Q: The target is the arginine repressor from Bacillota: MKLRRHEAIIDLVNNQDINTQEELMENLQKQGFKVTQATVSRDIKELRIFKALGKDGKYRYSTGGRNALDKTSGFESLFASSVEEVDSAENIVVIKTMTGMAQAVCMSLDNIDFENIVGTIAGDDTIFVLCRNLKATEEMLNKFRKLI

The starting design is this 74-residue minibinder: QKSEKELEFFLKNGDSSEYERLMNIFRYFLKRAKSEGILKNPEYRKVFLLAIEILANQFGLPDDLIEEVLKLLQ

In silico complex, binder last:
């Protein structure tokens, strides 16, 4: 139920010009969902949907942060400012950060959803990035090293 | 203390594991900044503020909440 509702919200936001929570609620109700405005408001926050100014000058709901390009540029800025070393062993890329920054960098990295990353673990100043294979490890290592 | 309750209230109403993770990171930053005086180091302060701004933008936090977190770091 909740998963189906969230998928419908994402589809509506991406494929229709919806500008208000009331419009979103009405479209969900047309699809058979039993929702209140409070439910829709909560779903919007959980899905990180916000209003963004489009190229046509109109605000619309968006699922890509404030700007779709902000994910990559934001991550790269945070990485460059806070990461001190990058190395690898086998299929794992090891990222060393300033004290206390590993979780923030890791969360930003996870949000990009790189295809060749299997998983990540972060401590206080260290992130392990498990890569799919040795080739992916080399590619990710080179990419990360260029950012520092 | 009052701002920490406001952040926790936002988390409850957002009810997402990712929002909870984000707020735990901000809560950790605040604890670290207060107990260690880390914000008196200009380099750390700059990076902490940048991290808040970038993560808040990536995850669509309301501007009011971002401003409150930034005030707590001062």

How does it sit?

A: Mainly on its second and third helices. The binder's Leu22, Ile25, Phe29, Leu55 and Phe59 cover a largely nonpolar target surface running from Met101 through Ala104 and Met107 to Asn111. Its Val47 and Ile54 meet a neighbouring target helix, while Tyr28 and Arg32 bond to the target's Asp124. All structures and binding changes here are computed from modelled interfaces, not measured.

Q: The first candidate has F10M, Y44T and L61P. The binder's Phe10 rests on the target's Lys45, Tyr44 rests on Met98, and Leu61 has no steady partner. What happens?

A: Predicted binding is weaker, and the binder shifts. Thr44 still meets the target's Met98, but Met10 loses Lys45. Smaller side chains and a backbone-stiffening proline could each contribute.

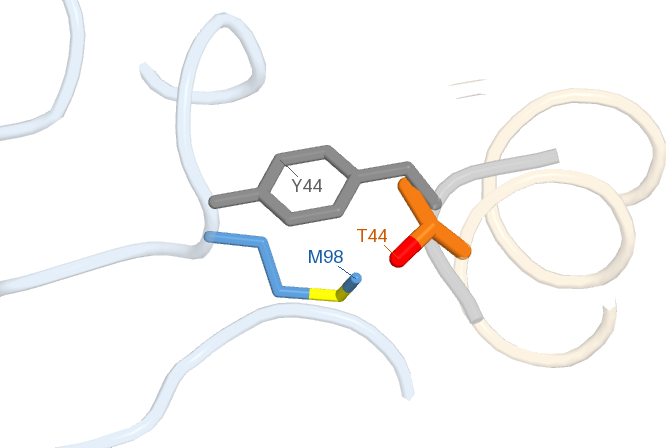
Y44T beside the target's Met98, with the old side chain gray, the new one orange and target residues blue. Here and below, any dashes link polar atoms that lie close in one sampled model; the text goes by what most predictions agree on, which may be fewer bonds.

Q: What about N13F, L22A and R32T? Asn13 is free of the target, Leu22 lies against its Met107, and Arg32 pairs with its Asp124.

A: This candidate is predicted to bind more weakly, with no reliable placement. Alanine offers less nonpolar surface and threonine cannot form a salt bridge, so two anchors may be lost together.

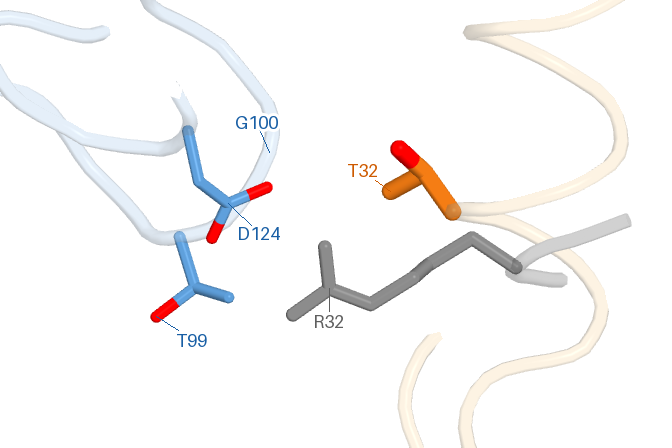
R32T, laid onto the earlier pose, with the target's Thr99, Gly100 and Asp124.

Q: And I54V, Q58M and D63E? Ile54 touches the target's Gly74 and Leu78, Gln58 hydrogen-bonds to Ser108 and the Lys71 backbone, and Asp63 has no lasting contact.

A: Predicted binding is stronger, making this the current lead. Met58 nestles among the target's Lys71, Phe75, Ser108 and Asn111, Val54 keeps only Gly74, and Glu63 reaches Lys51. Flexible, nonpolar methionine plausibly suits that site better than an amide, though the replacements are not separated.

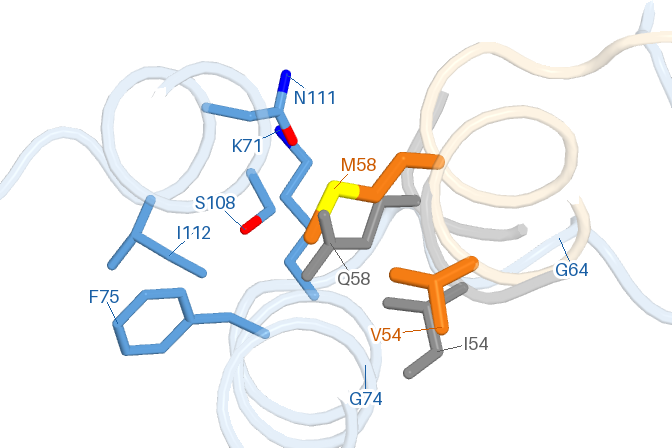
Q58M and I54V with the target's Lys71, Gly74, Phe75, Ser108 and Asn111.

Q: How do N13Y, V47Y and F48L fare? Asn13 grazes the target's Arg48, Val47 sits among Ser81, Ser82, Met98 and Met101, and Phe48 leans on Met101.

A: The candidate is predicted to bind much more weakly. The pose moves, Tyr47 loses the target's Ser82 and Met101, Leu48 only brushes Met101, and Tyr13 finds no partner. Tyrosine is probably too bulky for valine's niche.

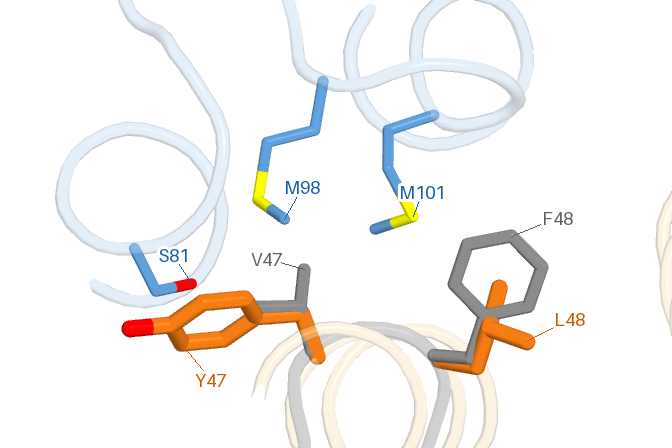
V47Y and F48L with the target's Ser81, Met98 and Met101.

Q: What of L22A with E53N? Leu22 covers the target's Met107, while Glu53 has no steady contact.

A: Predicted binding is weaker. Ala22 hardly reaches the target's Met107, and Asn53 only skims Lys51, Ala52 and Leu53. Lost nonpolar coverage is a likely cost, although asparagine also favors a helix less than glutamate does.

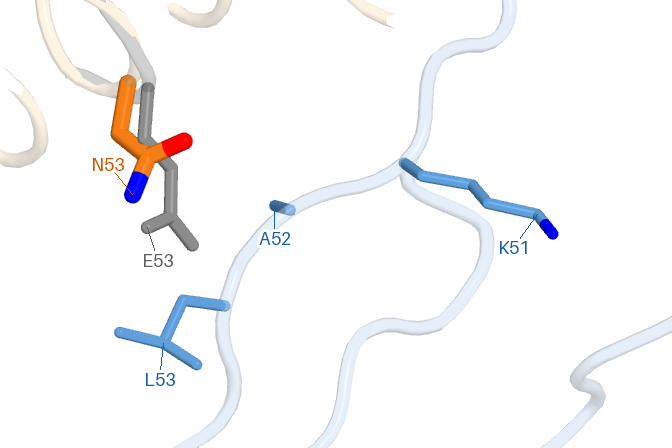
E53N near the target's Lys51, Ala52 and Leu53.

Q: Take F10L and R32T. In the current lead, Phe10 lies on the target's Arg48 and Arg32 forms its salt bridge with Asp124. What follows?

A: The pair is predicted to bind more weakly. Neither new side chain holds on to the target. Presumably leucine cannot stand in for a flat ring against arginine, and threonine lacks the reach and charge for aspartate.

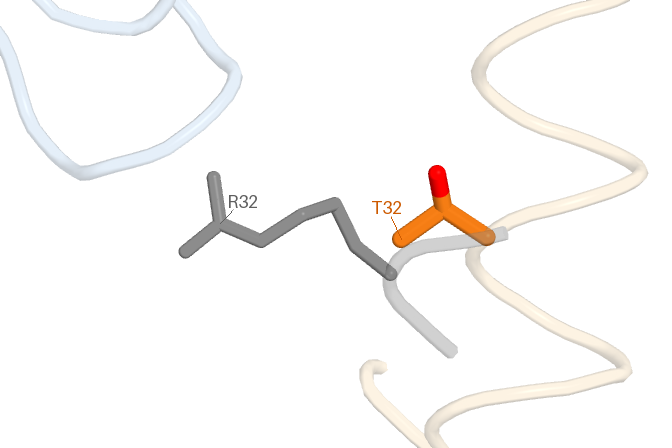
R32T, with no target residue close enough to be drawn.

Q: How about F10W, G14L and L22G? Phe10 contacts the target's Arg48, Gly14 grazes it, and Leu22 meets Met107.

A: Predicted binding is far weaker. None of the new residues engages the target steadily, and the binder's Tyr28 loses Gly100 and Asp124. Glycine at 22 removes a side chain and may loosen the helix, while leucine at 14 may strain the loop.

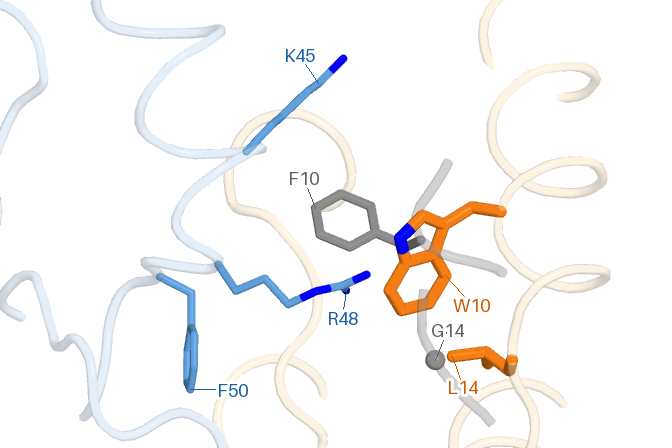
F10W and G14L with the target's Lys45, Arg48 and Phe50.

Q: And L50F with M58S? Leu50 lightly touches the target's Ser77, Leu78 and Ser81, and Met58 fills the site beside Phe75.

A: This one is predicted to bind much more weakly, in a shifted pose. Phe50 settles on the target's Ser77 and Leu78, but Ser58 merely brushes Asn111. The emptied methionine site probably outweighs anything the ring adds.

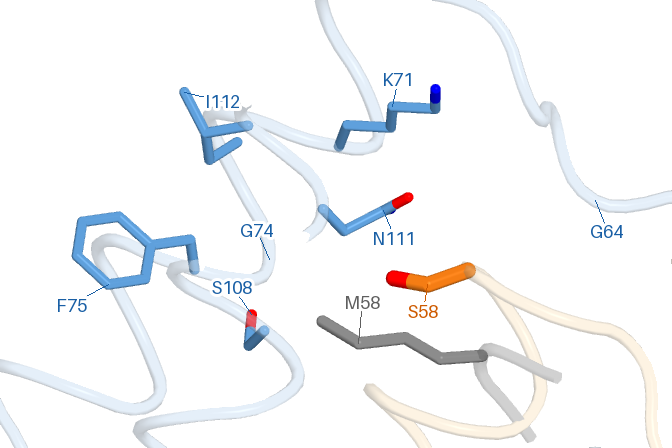
M58S with the target's Lys71, Phe75, Ser108 and Asn111.

Q: What do F9R and L50Q do? Phe9 rests on the target's Lys45, and Leu50 skims Ser77, Leu78 and Ser81.

A: Predicted binding is weaker, even though Gln50 hydrogen-bonds to the target's Ser77 and Ser81. Arg9 loses Lys45, perhaps through charge repulsion. Exposed hydrogen bonds also often gain little, because water already satisfies those groups.

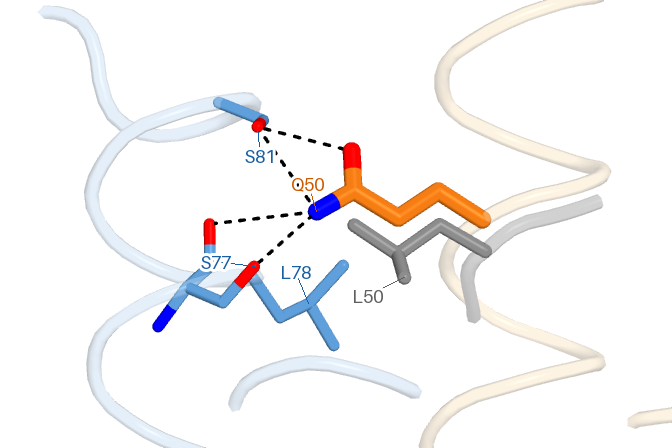
L50Q with the target's Ser77, Leu78 and Ser81.

Q: Consider Y44N, L50P and L55Q. Tyr44 lies over the target's Met98 and Thr99, Leu50 grazes the helix around Leu78, and Leu55 contacts Ala104, Met107 and Ser108. What results?

A: Far weaker predicted binding, and no dependable pose. Proline probably disrupts the binder's third helix, while the amides put polar groups against largely nonpolar surface.

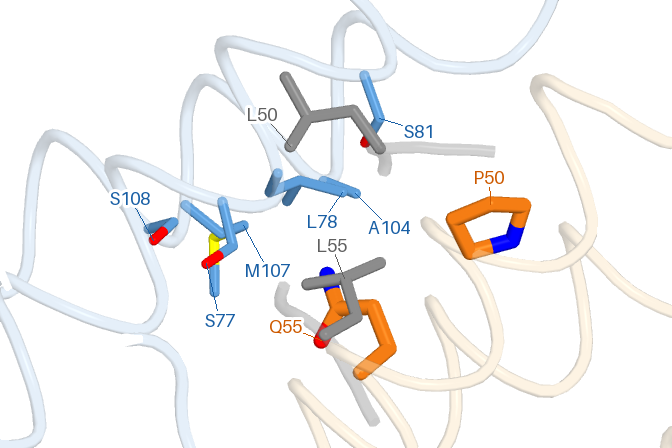
L55Q and L50P with the target's Ser77, Leu78, Ser81, Ala104, Met107 and Ser108.

Q: What about N13S, F29Y and R32T? Asn13 brushes the target's Arg48, Phe29 sits on Met101, and Arg32 pairs with Asp124.

A: The candidate is predicted to bind more weakly. Tyr29 touches the target's Ala104 and hydrogen-bonds to the Gly100 backbone, but Ser13 and Thr32 have no steady partners. The missing salt bridge is again a suspect, though R32T never appears alone.

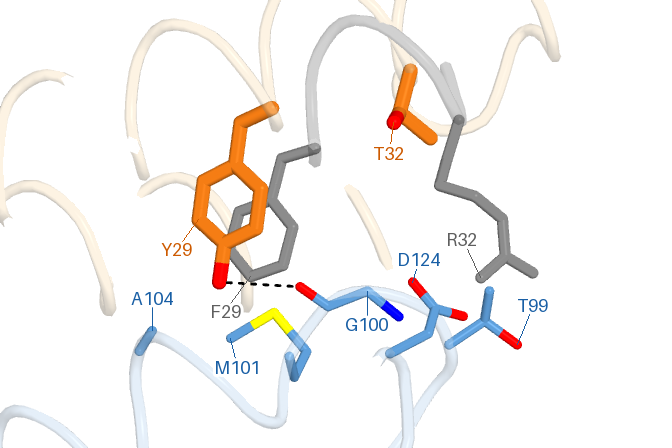
F29Y and R32T with the target's Gly100, Met101, Ala104 and Asp124.

Q: And M58S, F59R and G60A? Met58 occupies its site by the target's Phe75, Phe59 covers Met107 and Asn111, and Gly60 skims Phe50 and Arg66.

A: Predicted binding is weaker. The binder shifts, Ser58 and Arg59 make only glancing contacts, and its Phe48 leaves the target's Met101. Ala60 does meet the target's Phe50, but that seems a poor trade for two large nonpolar side chains.

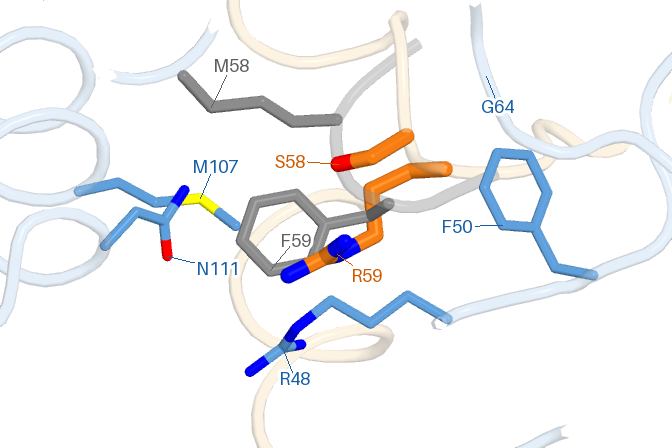
M58S and F59R with the target's Arg48, Phe50, Gly64, Met107 and Asn111.

Q: How do F29S, N41D and E43R fare? Phe29 rests on the target's Met101, Asn41 has no steady contact, and Glu43 grazes Met98.

A: This candidate is predicted to bind more tightly and becomes the current lead. Ser29 hydrogen-bonds to the target's Gly100 backbone, and the binder's Arg32 now lies along Thr99 and Gly100, although Arg21 loses Met107 and Asp110. Arg43 approaches the target's Glu84, which should suit a positive charge. Tyr29 makes the same backbone bond, so serine's small size may matter more, but no replacement can be credited individually.

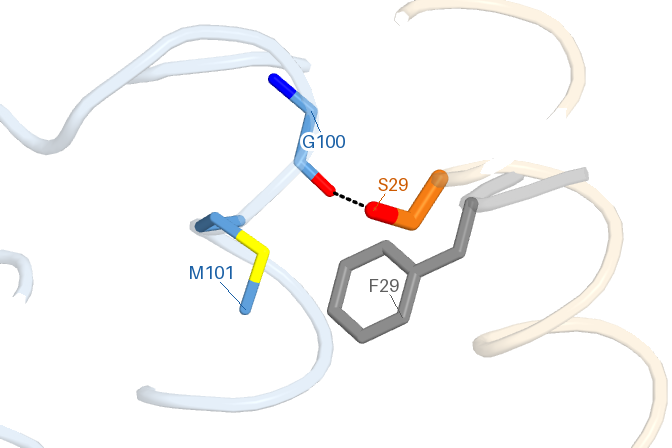
F29S with the target's Gly100 and Met101.

Q: What of N57L and E63K? Asn57 has no lasting partner, while Glu63 forms a salt bridge with the target's Lys51 and a hydrogen bond to Tyr61.

A: Predicted binding is stronger, so the current lead now carries both. The pose shifts: Leu57 lies against the target's Asp70, Met58 adds Ile112, and Arg21 regains Met107. Lys63 has no steady contact. Better seating of the third helix may outweigh the lost peripheral bonds.

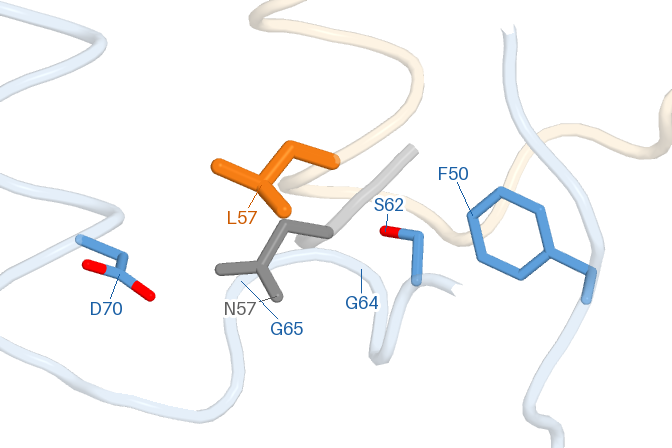
N57L with the target's Phe50, Ser62, Gly64, Gly65 and Asp70.

Q: Take E36K, E53N and K63E. Glu36 just reaches the target's Thr99, and neither Glu53 nor Lys63 has a steady partner. What happens?

A: The candidate is predicted to bind more weakly. In a shifted pose, Lys36 meets the target's Thr99 while Arg32 loses it, Glu63 touches Ile44, and Asn53 makes only faint contacts. These changes do not clearly explain the result.

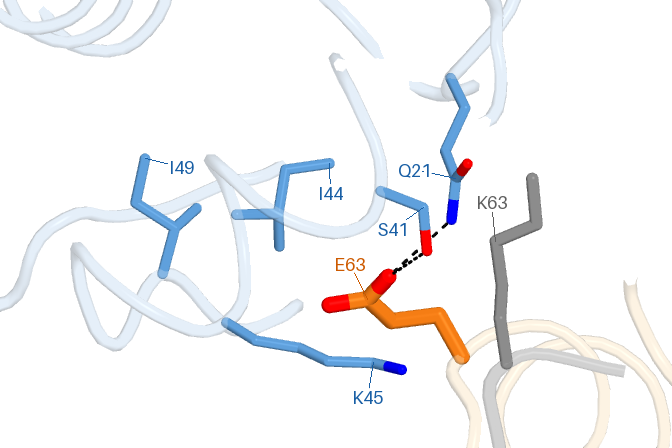
K63E with the target's Gln21, Ser41, Ile44, Lys45 and Ile49.

Q: And A33M with K63E, where neither old residue steadily touches the target?

A: Predicted binding is much weaker. Glu63 restores the salt bridge to the target's Lys51, but the pose moves and Met33 only grazes Thr99. Extra bulk at 33 might disturb the binder's own packing or its seating.

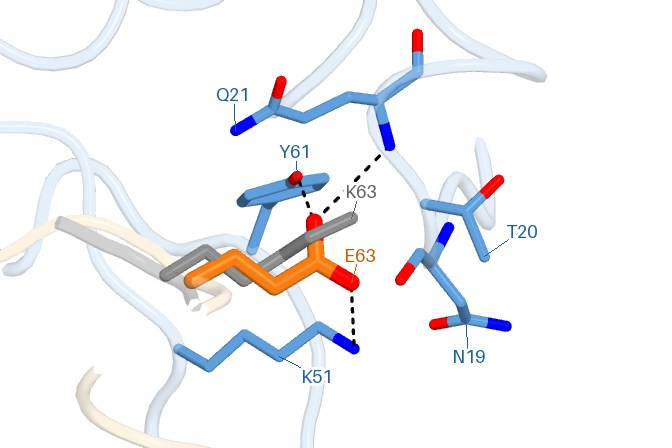
K63E with the target's Gln21, Lys51 and Tyr61.

Q: What about A33M with E53N, again at positions without steady target contacts?

A: This too is predicted to bind far more weakly. The binder shifts, Met33 brushes the target's Thr99 and Gly100, Asn53 meets Phe50, and Arg32 loses Thr99. Both candidates with A33M fall sharply, suggesting that position needs to stay small, though its partners may contribute.

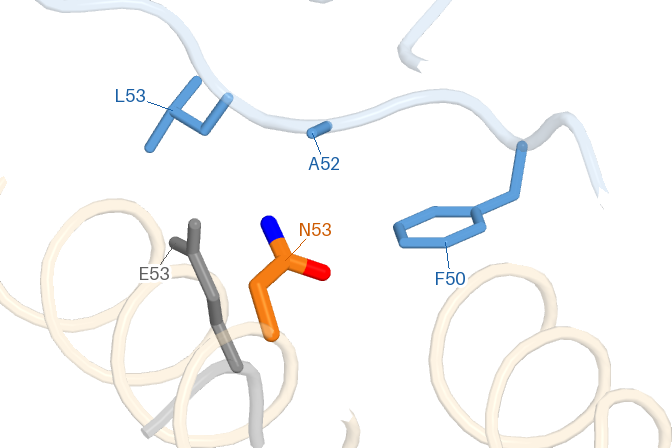
E53N with the target's Phe50, Ala52 and Leu53.

Q: Which design is best overall?

A: The one carrying F29S, N41D, E43R, I54V, N57L, Q58M and, by way of glutamate, D63K. It is predicted to bind far more tightly than the start, with a confidently modelled interface.

Its sequence is: QKSEKELEFFLKNGDSSEYERLMNIFRYSLKRAKSEGILKDPRYRKVFLLAIEVLALMFGLPKDLIEEVLKLLQ

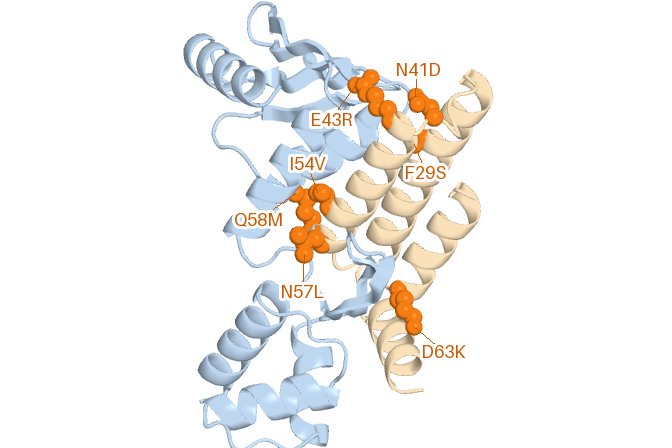
The final complex, with the target pale blue, the binder pale orange and side chains that differ from the start as orange spheres.

Q: So what does this target want from a binder?

A: The predictions favor a nonpolar centre. The binder's Leu22, Ile25, Leu55 and Phe59 cover the target's Met107 and its neighbours, and Met58 reaches in beside Phe75 and Ile112. Compact Val47 fits by the target's Met98 and Met101, with Tyr44 alongside, while Leu50, Ala51, Val54 and Leu57 follow the target helix from Leu78 to Asp70.

At the edge, they favor matched polar groups: the binder's Arg32 and Tyr28 at the target's Asp124, Arg43 in a salt bridge with Glu84, and small Ser29 at the Gly100 backbone.

Since the replacements come in groups, the cautions are inferences. The predictions argue against shrinking binder positions 22 or 58, removing the charge at 32, adding bulk at 33 or 47, and putting proline or polar side chains into the third helix's nonpolar face. An extra peripheral hydrogen bond or salt bridge does not by itself make predicted binding stronger.